Refining a minibinder against SCaMC-2

The surface that this binder covered was a largely helical face of the calcium-binding mitochondrial carrier protein SCaMC-2 from scallops (Pectinidae), with hydrophobic side chains at its center and polar ones around the rim. The binder had 88 residues and three helices. Every structure described here, and every gain, loss or lack of change in affinity, was computed rather than measured.

Target sequence, possibly a single domain: MGDLMSKKSSGWEGDDRYLQTEFSVMAKDHGGVLSTGQLTKLLMALGFGGDEALTEMLLKGMHKEREDTITLDEYVEALKSHEDVMVKTSKLRVIFGNFDDANEGRVSKSKIKTRLRVMDFEVDDNMLKAIEETDADKDGYVTYEEFLTKHLKNKGFIPK

Starting binder sequence: QEEEDEEEEEEEEKKFKKKLKKLFKEYMKEEKKEKEKKKDDDDDDDDESSDILFILMIILSVFVVFYYKNRGLSMSELIDRAKKLLKQ

In silico complex, binder last:
């Protein structure tokens, strides 16, 4: 019936793609790796309160010292191995995932607008502008990368 | 009797939607105030610092959970979760 087939057949591979996106957004300007301080910063940005004990536990599980760097694969494996960290950093994944029914890592702008209509929201020019500006490619979709980048930028976790 | 139950449920739903819309407006006002305080540093960054979509998706996610995914949570609990998410 299915076992590991769901991992191979899904277009987005579920949580792995979200995790990869999170790492990549933070590591983009640092050569594709994170320092231990940047890992802590990423975890804080994902809604985790900067618990040094939990960060230290992650580093131990990766067999990393404070001077080491963390790769994409190490980040993904570490979070998948530590359920409490996965849960504590899941807020943006859950928020975005509630709209990503096809599990493609993107949400149609029309779906967002439909949900606004069902809620009886009056859609003004500012809301439309915010939805449109997040879709940088103008393909009718907002990607998790675009959503996350805008949020991290607004919170000051990345500079641009 | 069934009509009374449906009317009461519809009234509670209307109140819930109103609370969510009010919460959205409250946080949009706070976002604008914080933006105006930073305006002295960099005027042209208004659009980049705005997080209207983030606030919208939190509010809509609470609504989606209520109607489509997890109806075990009360409206009061869902409002509290939205507030916690918005304060981050």
């Amino acid at each position: 019936m299915g076992d590991l087939m769901s991992k191979k057949s899904s277009g987005w591979e579920g949580d792995d793609r979200y995790l990869q996106t999170e790492f990549s957004v933070m590591a983009k300007d640092h050569g594709g790796v994170l320092s231990t301080g940047q890992l802590t910063k990423l975890l804080m940005a994902l809604g985790f309160g900067g618990d040094e004990a939990l960060t230290e536990m992650l580093l131990k599980g990766m067999h990393k010292e404070r001077e080491d760097t963390i790769t994409l694969d190490e980040y993904v494996e570490a979070l998948k191995s530590h359920e409490d960290v996965m849960v504590k950093t899941s807020k943006l994944r859950v928020i975005f995932g509630n709209f990503d029914d096809a599990n493609e890592g993107r949400v149609s702008k029309s779906k967002i607008k439909t949900r606004l209509r069902v809620m009886d929201f009056e859609v003004d020019d500012n809301m439309l502008k915010a939805i449109e500006e997040t879709d940088a490619d103008k393909d009718g979709y907002v990607t998790y990368e675009e959503f996350l980048t805008k949020h991290l930028k607004n919170k000051g976790f990345i500079p641009k | 009797q069934e009509e009374e139950d449906e009317e009461e449920e519809e009234e509670e739903e209307k109140k819930f939607k109103k609370k969510l819309k009010k919460l959205f407006k409250e946080y949009m006002k706070e976002e604008k105030k914080e933006k105006e305080k930073k305006k002295d540093d960099d005027d042209d960054d208004d659009d980049e610092s705005s997080d209207i979509l983030f606030i919208l998706m939190i509010i809509l996610s609470v609504f989606v959970v209520f109607y489509y995914k997890n109806r075990g949570l009360s409206m009061s609990e869902l409002i509290d979760r939205a507030k916690k998410l918005l304060k981050q």

The binder's second helix lay across target residues including Ile95, Phe96, Phe99, Leu116 and Phe147. Its first helix met the target from Val118 to Phe121, and its third reached the target's Lys91. Each variant was built on the baseline, the best design up to that point, and compared with it.

The first variant put glutamate in place of Lys17 and isoleucine in place of Lys21, both in the binder's first helix. Lys17 had formed a salt bridge with the target's Asp120, packed on Met119 and hydrogen-bonded to the Val118 backbone. Lys21 had bonded to the target's Asp120 backbone and rested on Phe121. Predicted affinity fell sharply, and no reliable binding arrangement emerged. Glutamate would probably be repelled by Asp120, and neither new side chain can donate the lost hydrogen bonds.

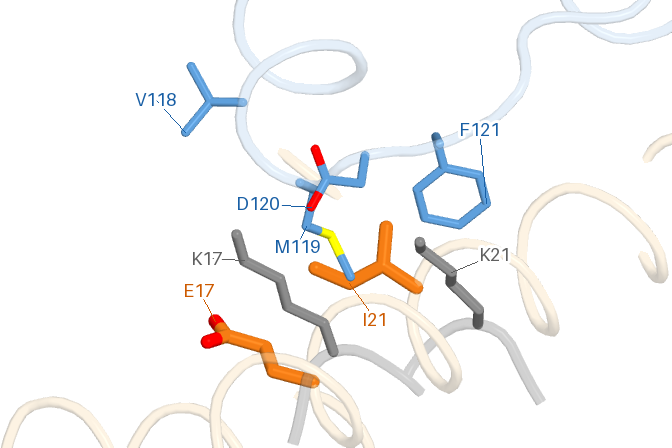
Glutamate in place of Lys17 and isoleucine in place of Lys21 near target residues Val118 to Phe121, with old side chains gray, new ones orange and target residues blue. These views use one predicted model apiece and draw its polar contacts as dashes; only those that persist from model to model count as bonds in the text.

Next came methionine in place of Phe54 and lysine in place of Leu60, in the second helix. Phe54 had sat against the target's Leu92, Phe147 and His151, and Leu60 against its Phe99, Arg115, Leu116 and Met119. The pair was predicted to destabilize the complex severely, leaving the binder's position uncertain. A positive charge among hydrophobic residues and beside Arg115 is a plausible cause, though losing the aromatic ring may also have mattered.

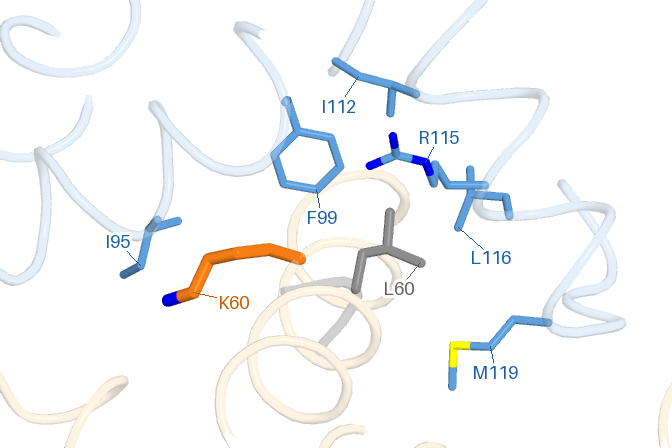
Lysine in place of Leu60, with the target's Phe99, Arg115, Leu116 and Met119.

Another variant combined arginine in place of Ile52, isoleucine in place of Met57 and tryptophan in place of Leu60. Ile52 had touched the target's Asn126, Met127 and Ala130, Met57 its Phe96, Phe99 and Phe147, and Leu60 the neighboring pocket. It underperformed badly in silico and gave no trustworthy pose. The added charge, the altered shape or the bulky ring could each have disturbed the packing.

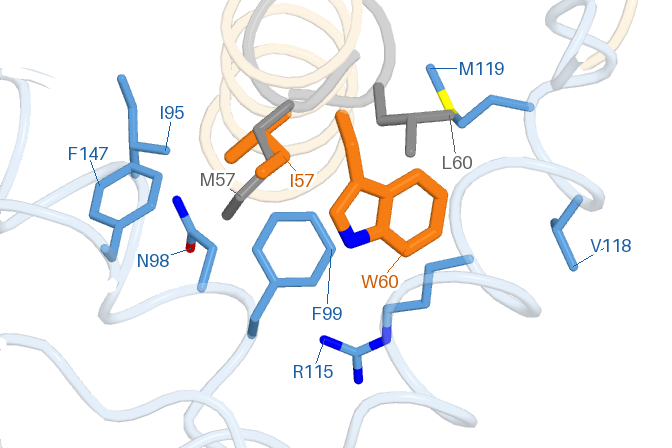
Tryptophan in place of Leu60 and isoleucine in place of Met57, with the target's Phe99, Arg115, Met119 and Phe147.

Glutamine in place of Glu48 altered a second-helix residue that only grazed the target's Lys160. The predicted effect was neutral, and the baseline stayed. Gln48 made no lasting contact, while the binder's Asp47 picked up a salt bridge to Lys160. Position 48 seemed too peripheral for its charge to matter much.

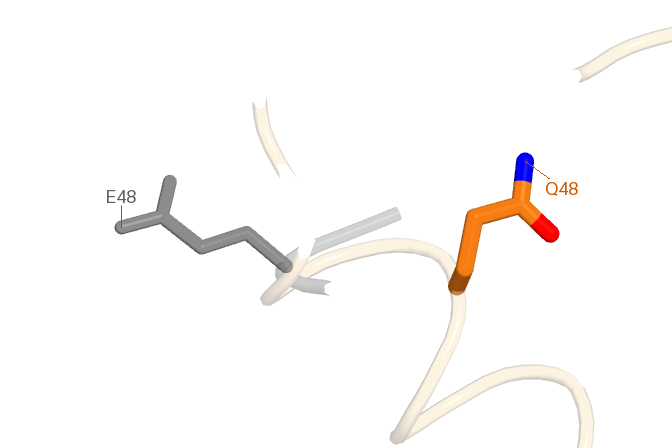
Glutamine in place of Glu48, with no target residue close enough to be drawn.

Methionine in place of Phe54 returned, now with glutamate in place of Leu56. Phe54 had occupied the site by the target's Leu92, Phe147 and His151, and Leu56 had leaned on its Met127. Predicted affinity fell steeply, with no dependable pose. Burying a carboxylate was probably costly, but Met54 was never tested alone and may have shared the blame.

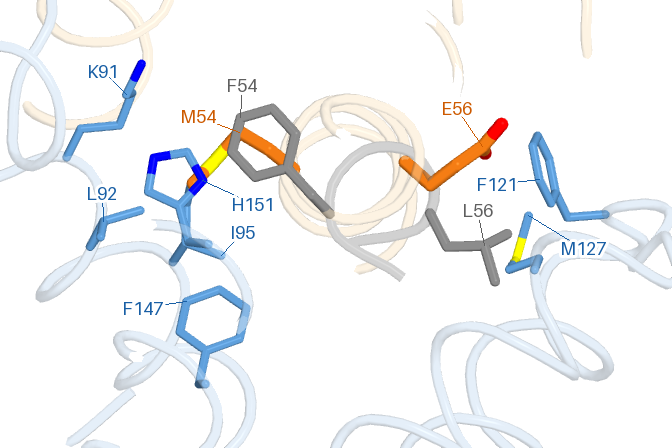
Methionine in place of Phe54 and glutamate in place of Leu56, with the target's Leu92, Met127, Phe147 and His151.

The following variant had tyrosine in place of Phe24 and asparagine in place of Gln88. Phe24, in the first helix, had packed against the target's Phe121 and Met127, while the terminal Gln88 hydrogen-bonded to its Lys91. The variant outperformed the baseline in silico, and both changes were kept. Tyr24 preserved the ring's contacts, Asn88 barely reached Lys91, and elsewhere the binder's Leu56 met the target's Leu116 and Ser49 bonded to its Glu133. These contacts did not clearly explain the gain.

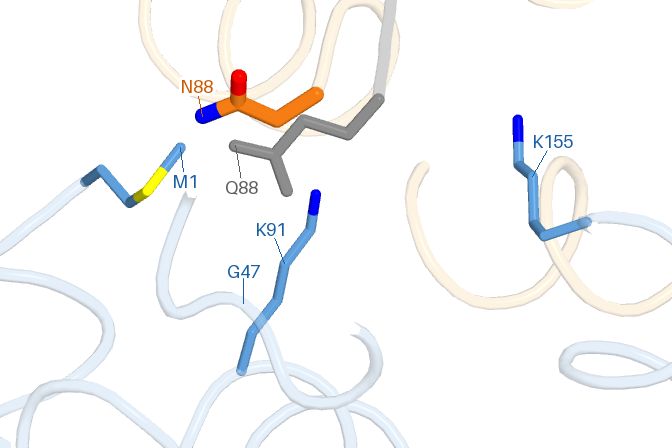
Asparagine in place of Gln88, with the target's Met1, Lys91 and Lys155.

Leucine in place of Lys17 was then paired with leucine in place of Ser61. Lys17 had gripped the target's Val118 to Asp120, and Ser61, in the second helix, had bonded to the target's Ile95 backbone and touched Asn98. The predicted effect was strongly negative, and the binder found no convincing placement. Leucine can make neither polar interaction, and it may have been too large for position 61.

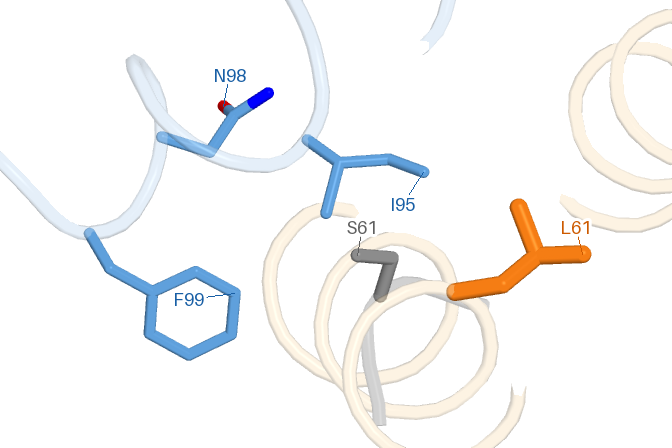
Leucine in place of Ser61, with the target's Ile95, Asn98 and Phe99.

At the start of the second helix came glycine in place of Asp45 and glutamine in place of Ser49. Asp45 had no steady partner, whereas Ser49 touched the target's Ala130 and bonded to its Glu133. Predicted affinity was essentially unchanged, so neither was kept. Gln49 retained the bond to Glu133, suggesting that one polar side chain had simply stood in for another.

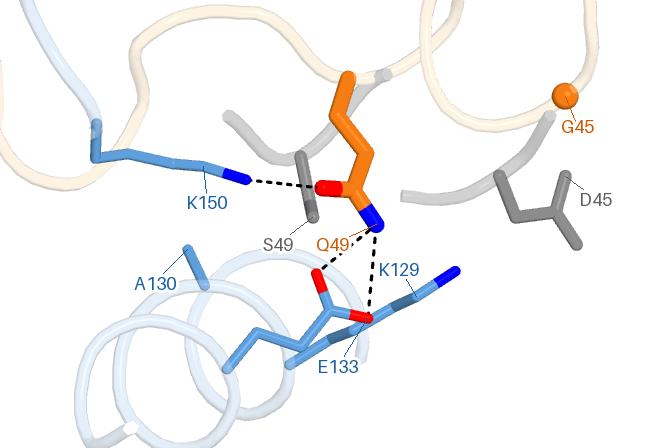
Glutamine in place of Ser49 and glycine in place of Asp45, with the target's Lys129, Ala130 and Glu133.

Phenylalanine in place of Leu20 came with glutamate in place of Asp40. Leu20, in the first helix, had rested on the target's Met119, and the loop residue Asp40 had no regular contact. The complex was predicted to be greatly destabilized, with no credible pose. Crowding by the ring near Met119 seemed likelier than harm from the conservative loop change, although the two were not separated.

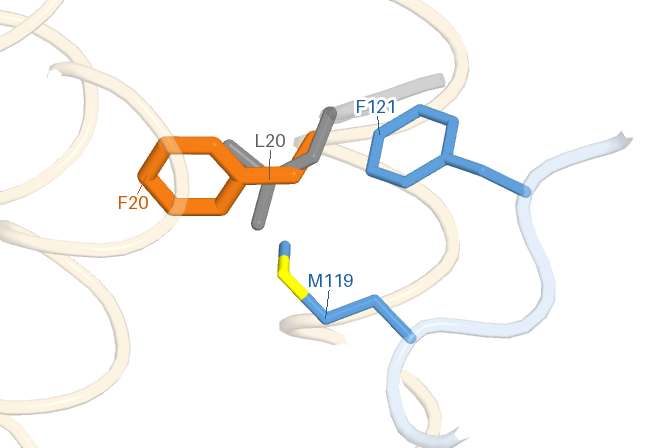
Phenylalanine in place of Leu20, with the target's Met119 and Phe121.

Isoleucine in place of Leu60 revisited the pocket lined by the target's Phe99, Arg115, Leu116 and Met119. Predicted affinity rose, and this became the baseline. Ile60 kept the same partners, while the binder's Leu53 gained the target's Val142 and Asp51 bonded to its His151; a few other contacts lapsed. This lone change earned the credit, perhaps because moving the branch point improved the fit without adding the bulk of tryptophan or the charge of lysine.

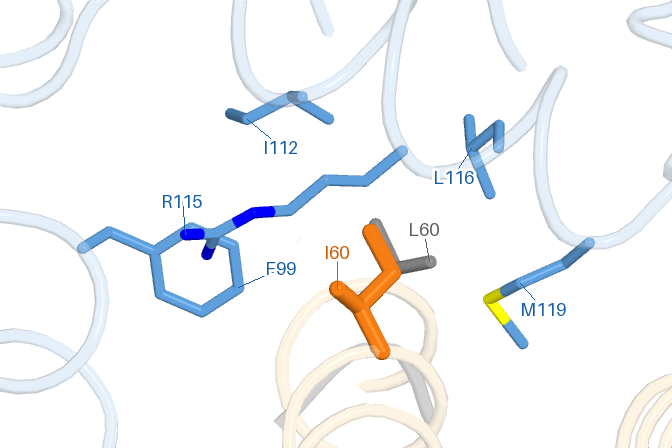
Isoleucine in place of Leu60, with the target's Phe99, Arg115, Leu116 and Met119.

The next variant carried leucine in place of Ser49 and phenylalanine in place of Arg81. Ser49 by then had no steady contact, and Arg81, in the third helix, brushed the target's Gly2 and Asp3. It underperformed in silico. Leu49 reached the target's Lys129 and Ala130, and Phe81 its Lys91, but the binder shifted, and its Asp51 lost the bond to the target's His151 and packing against Asn154. The new contacts may not have repaid that displacement.

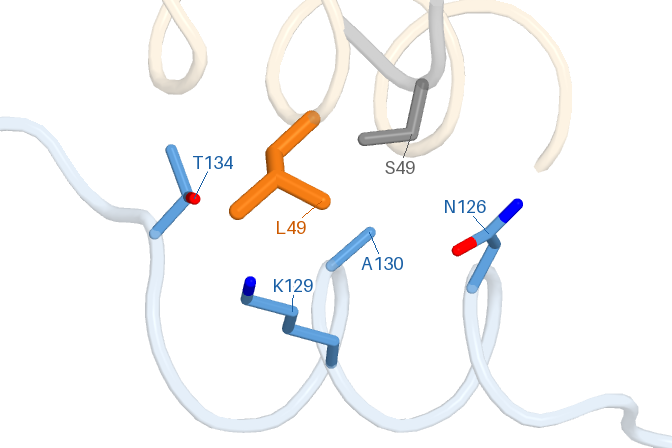
Leucine in place of Ser49, with the target's Asn126, Lys129, Ala130 and Thr134.

Isoleucine in place of Val65 enlarged a second-helix residue that touched the target's Leu4. The predicted effect was negligible, and the baseline stood. Ile65 held no steady contact, so the one with Leu4 was probably worth little.

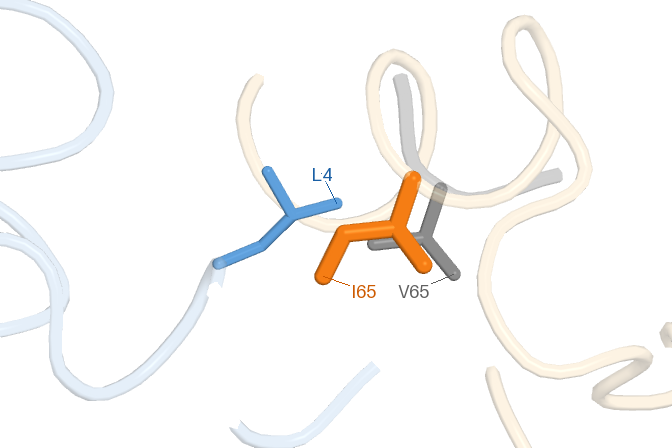
Isoleucine in place of Val65, with the target's Leu4.

Threonine in place of Ile58 and isoleucine in place of Val64 followed, in the same helix. Ile58 had packed on the target's Ile95, and Val64 had only skimmed its Arg115. Together they were predicted to stabilize the complex, and both were carried forward. Thr58 still touched Ile95, which the binder's Phe54 and Ser61 now packed against too, and Ile64 reached the target's Asn98 and Phe99. The longer side chain may have filled a gap while the smaller one let the helix settle, but neither was tested alone.

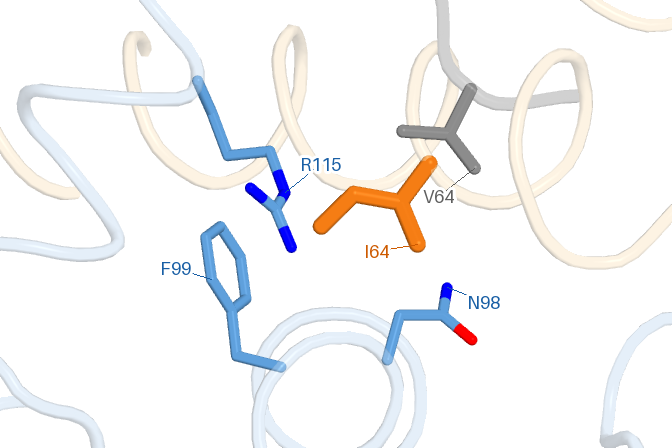
Isoleucine in place of Val64, with the target's Asn98, Phe99 and Arg115.

Alanine in place of Ser61 was then combined with isoleucine in place of Val65. Ser61 had lain against the target's Ile95 and Asn98, and Val65 against its Leu4. Predicted affinity fell. Ala61 kept only Asn98, Ile65 hardly touched that residue, and the binder's Ile64 lost the target's Phe99. Since Ile65 had been neutral on the previous baseline, the loss of serine's hydroxyl was the likelier cause.

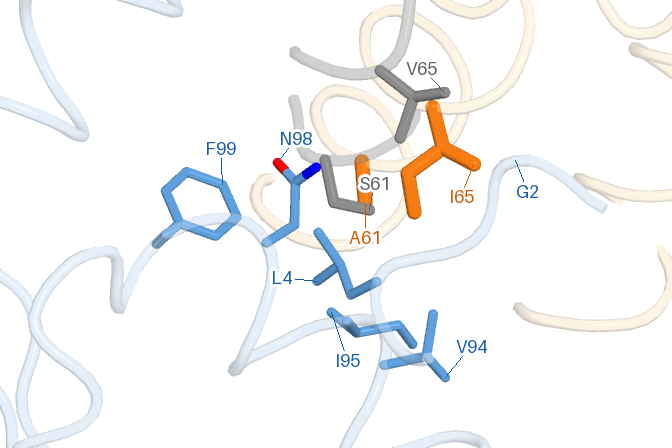
Alanine in place of Ser61 and isoleucine in place of Val65, with the target's Leu4, Ile95, Asn98 and Phe99.

Leucine in place of Ser49 and phenylalanine in place of Arg81 reappeared, joined by tyrosine in place of Lys84 in the third helix. Arg81 now touched the target's Leu4, and the other two had no steady partners. The predicted effect was positive, and all three entered the baseline. Leu49 covered the target's Asn126, Lys129 and Ala130, and Phe81 nestled among its Met1, Leu4, Met5 and Val94. Tyr84 packed on the target's Met5 and Lys91 and used its backbone to hydrogen-bond to the latter. The two rings may have anchored the third helix together. However, the baseline had also changed since the pair was tried, so Tyr84 could not be given sole credit.

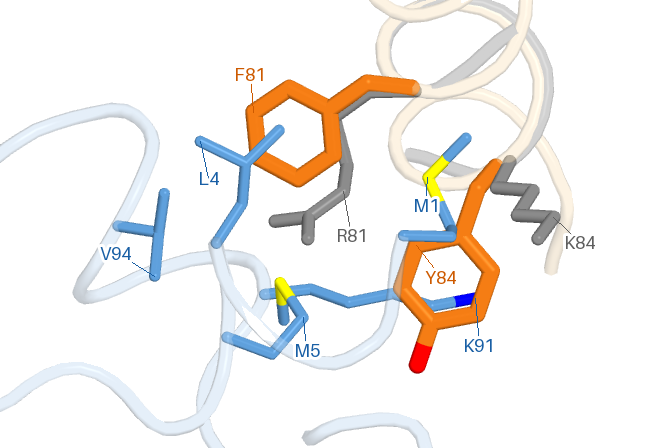
Phenylalanine in place of Arg81 and tyrosine in place of Lys84, with the target's Met1, Leu4, Met5, Lys91 and Val94.

Serine in place of Asp51 came with isoleucine in place of Val65. Asp51, in the second helix, had bonded to the target's Asn154, and Val65 lightly touched its Leu4 and Asn98. Predicted affinity held about level, and neither change was adopted. Ser51 maintained the bond and Ile65 rested on Asn98, suggesting that a hydrogen-bonding group sufficed at position 51 without a charge.

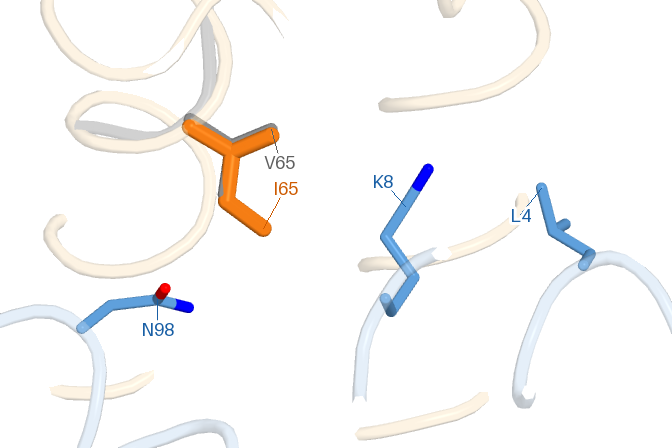
Isoleucine in place of Val65, with the target's Leu4, Lys8 and Asn98.

The best design overall carried Tyr24, Leu49, Thr58, Ile60, Ile64, Phe81, Tyr84 and Asn88. It far outperformed the starting binder in silico, and its interface was predicted with confidence.

Final binder sequence: QEEEDEEEEEEEEKKFKKKLKKLYKEYMKEEKKEKEKKKDDDDDDDDELSDILFILMTIISVFIVFYYKNRGLSMSELIDFAKYLLKN

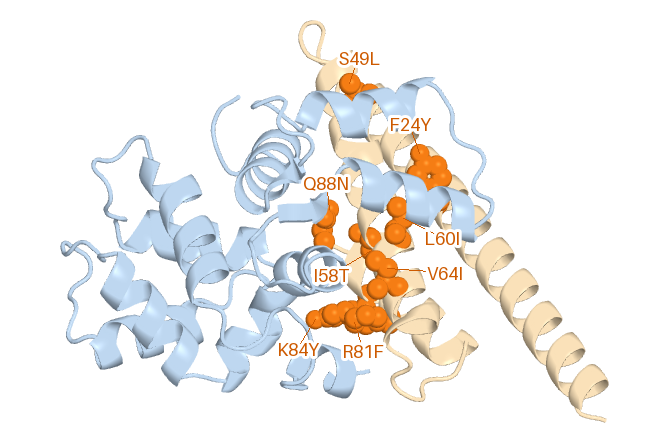
The whole final complex, with the target pale blue, the binder pale orange and the side chains that differ from the start as orange spheres.

Against this target, the predictions favor a hydrophobic second helix, with Phe54, Leu56, Met57, Ile60 and Ile64 covering the target's Leu92, Phe96, Phe99, Leu116, Met127 and Phe147. The clearest single preference is isoleucine over leucine at position 60. They also favor a small hydroxyl-bearing Ser61 beside the target's Ile95, and Lys17 and Lys21 to engage the target's backbone and acidic side chain around Asp120. Aromatic residues at binder positions 81 and 84 appear to suit the patch around the target's Met5, at least in combination, while positions 45, 48, 51 and 65 tolerated the changes tried. The things to avoid, inferred from variants with several changes, are charges in the hydrophobic core, large rings at positions 20 and 60, and loss of the polar groups at positions 17, 21 and 61.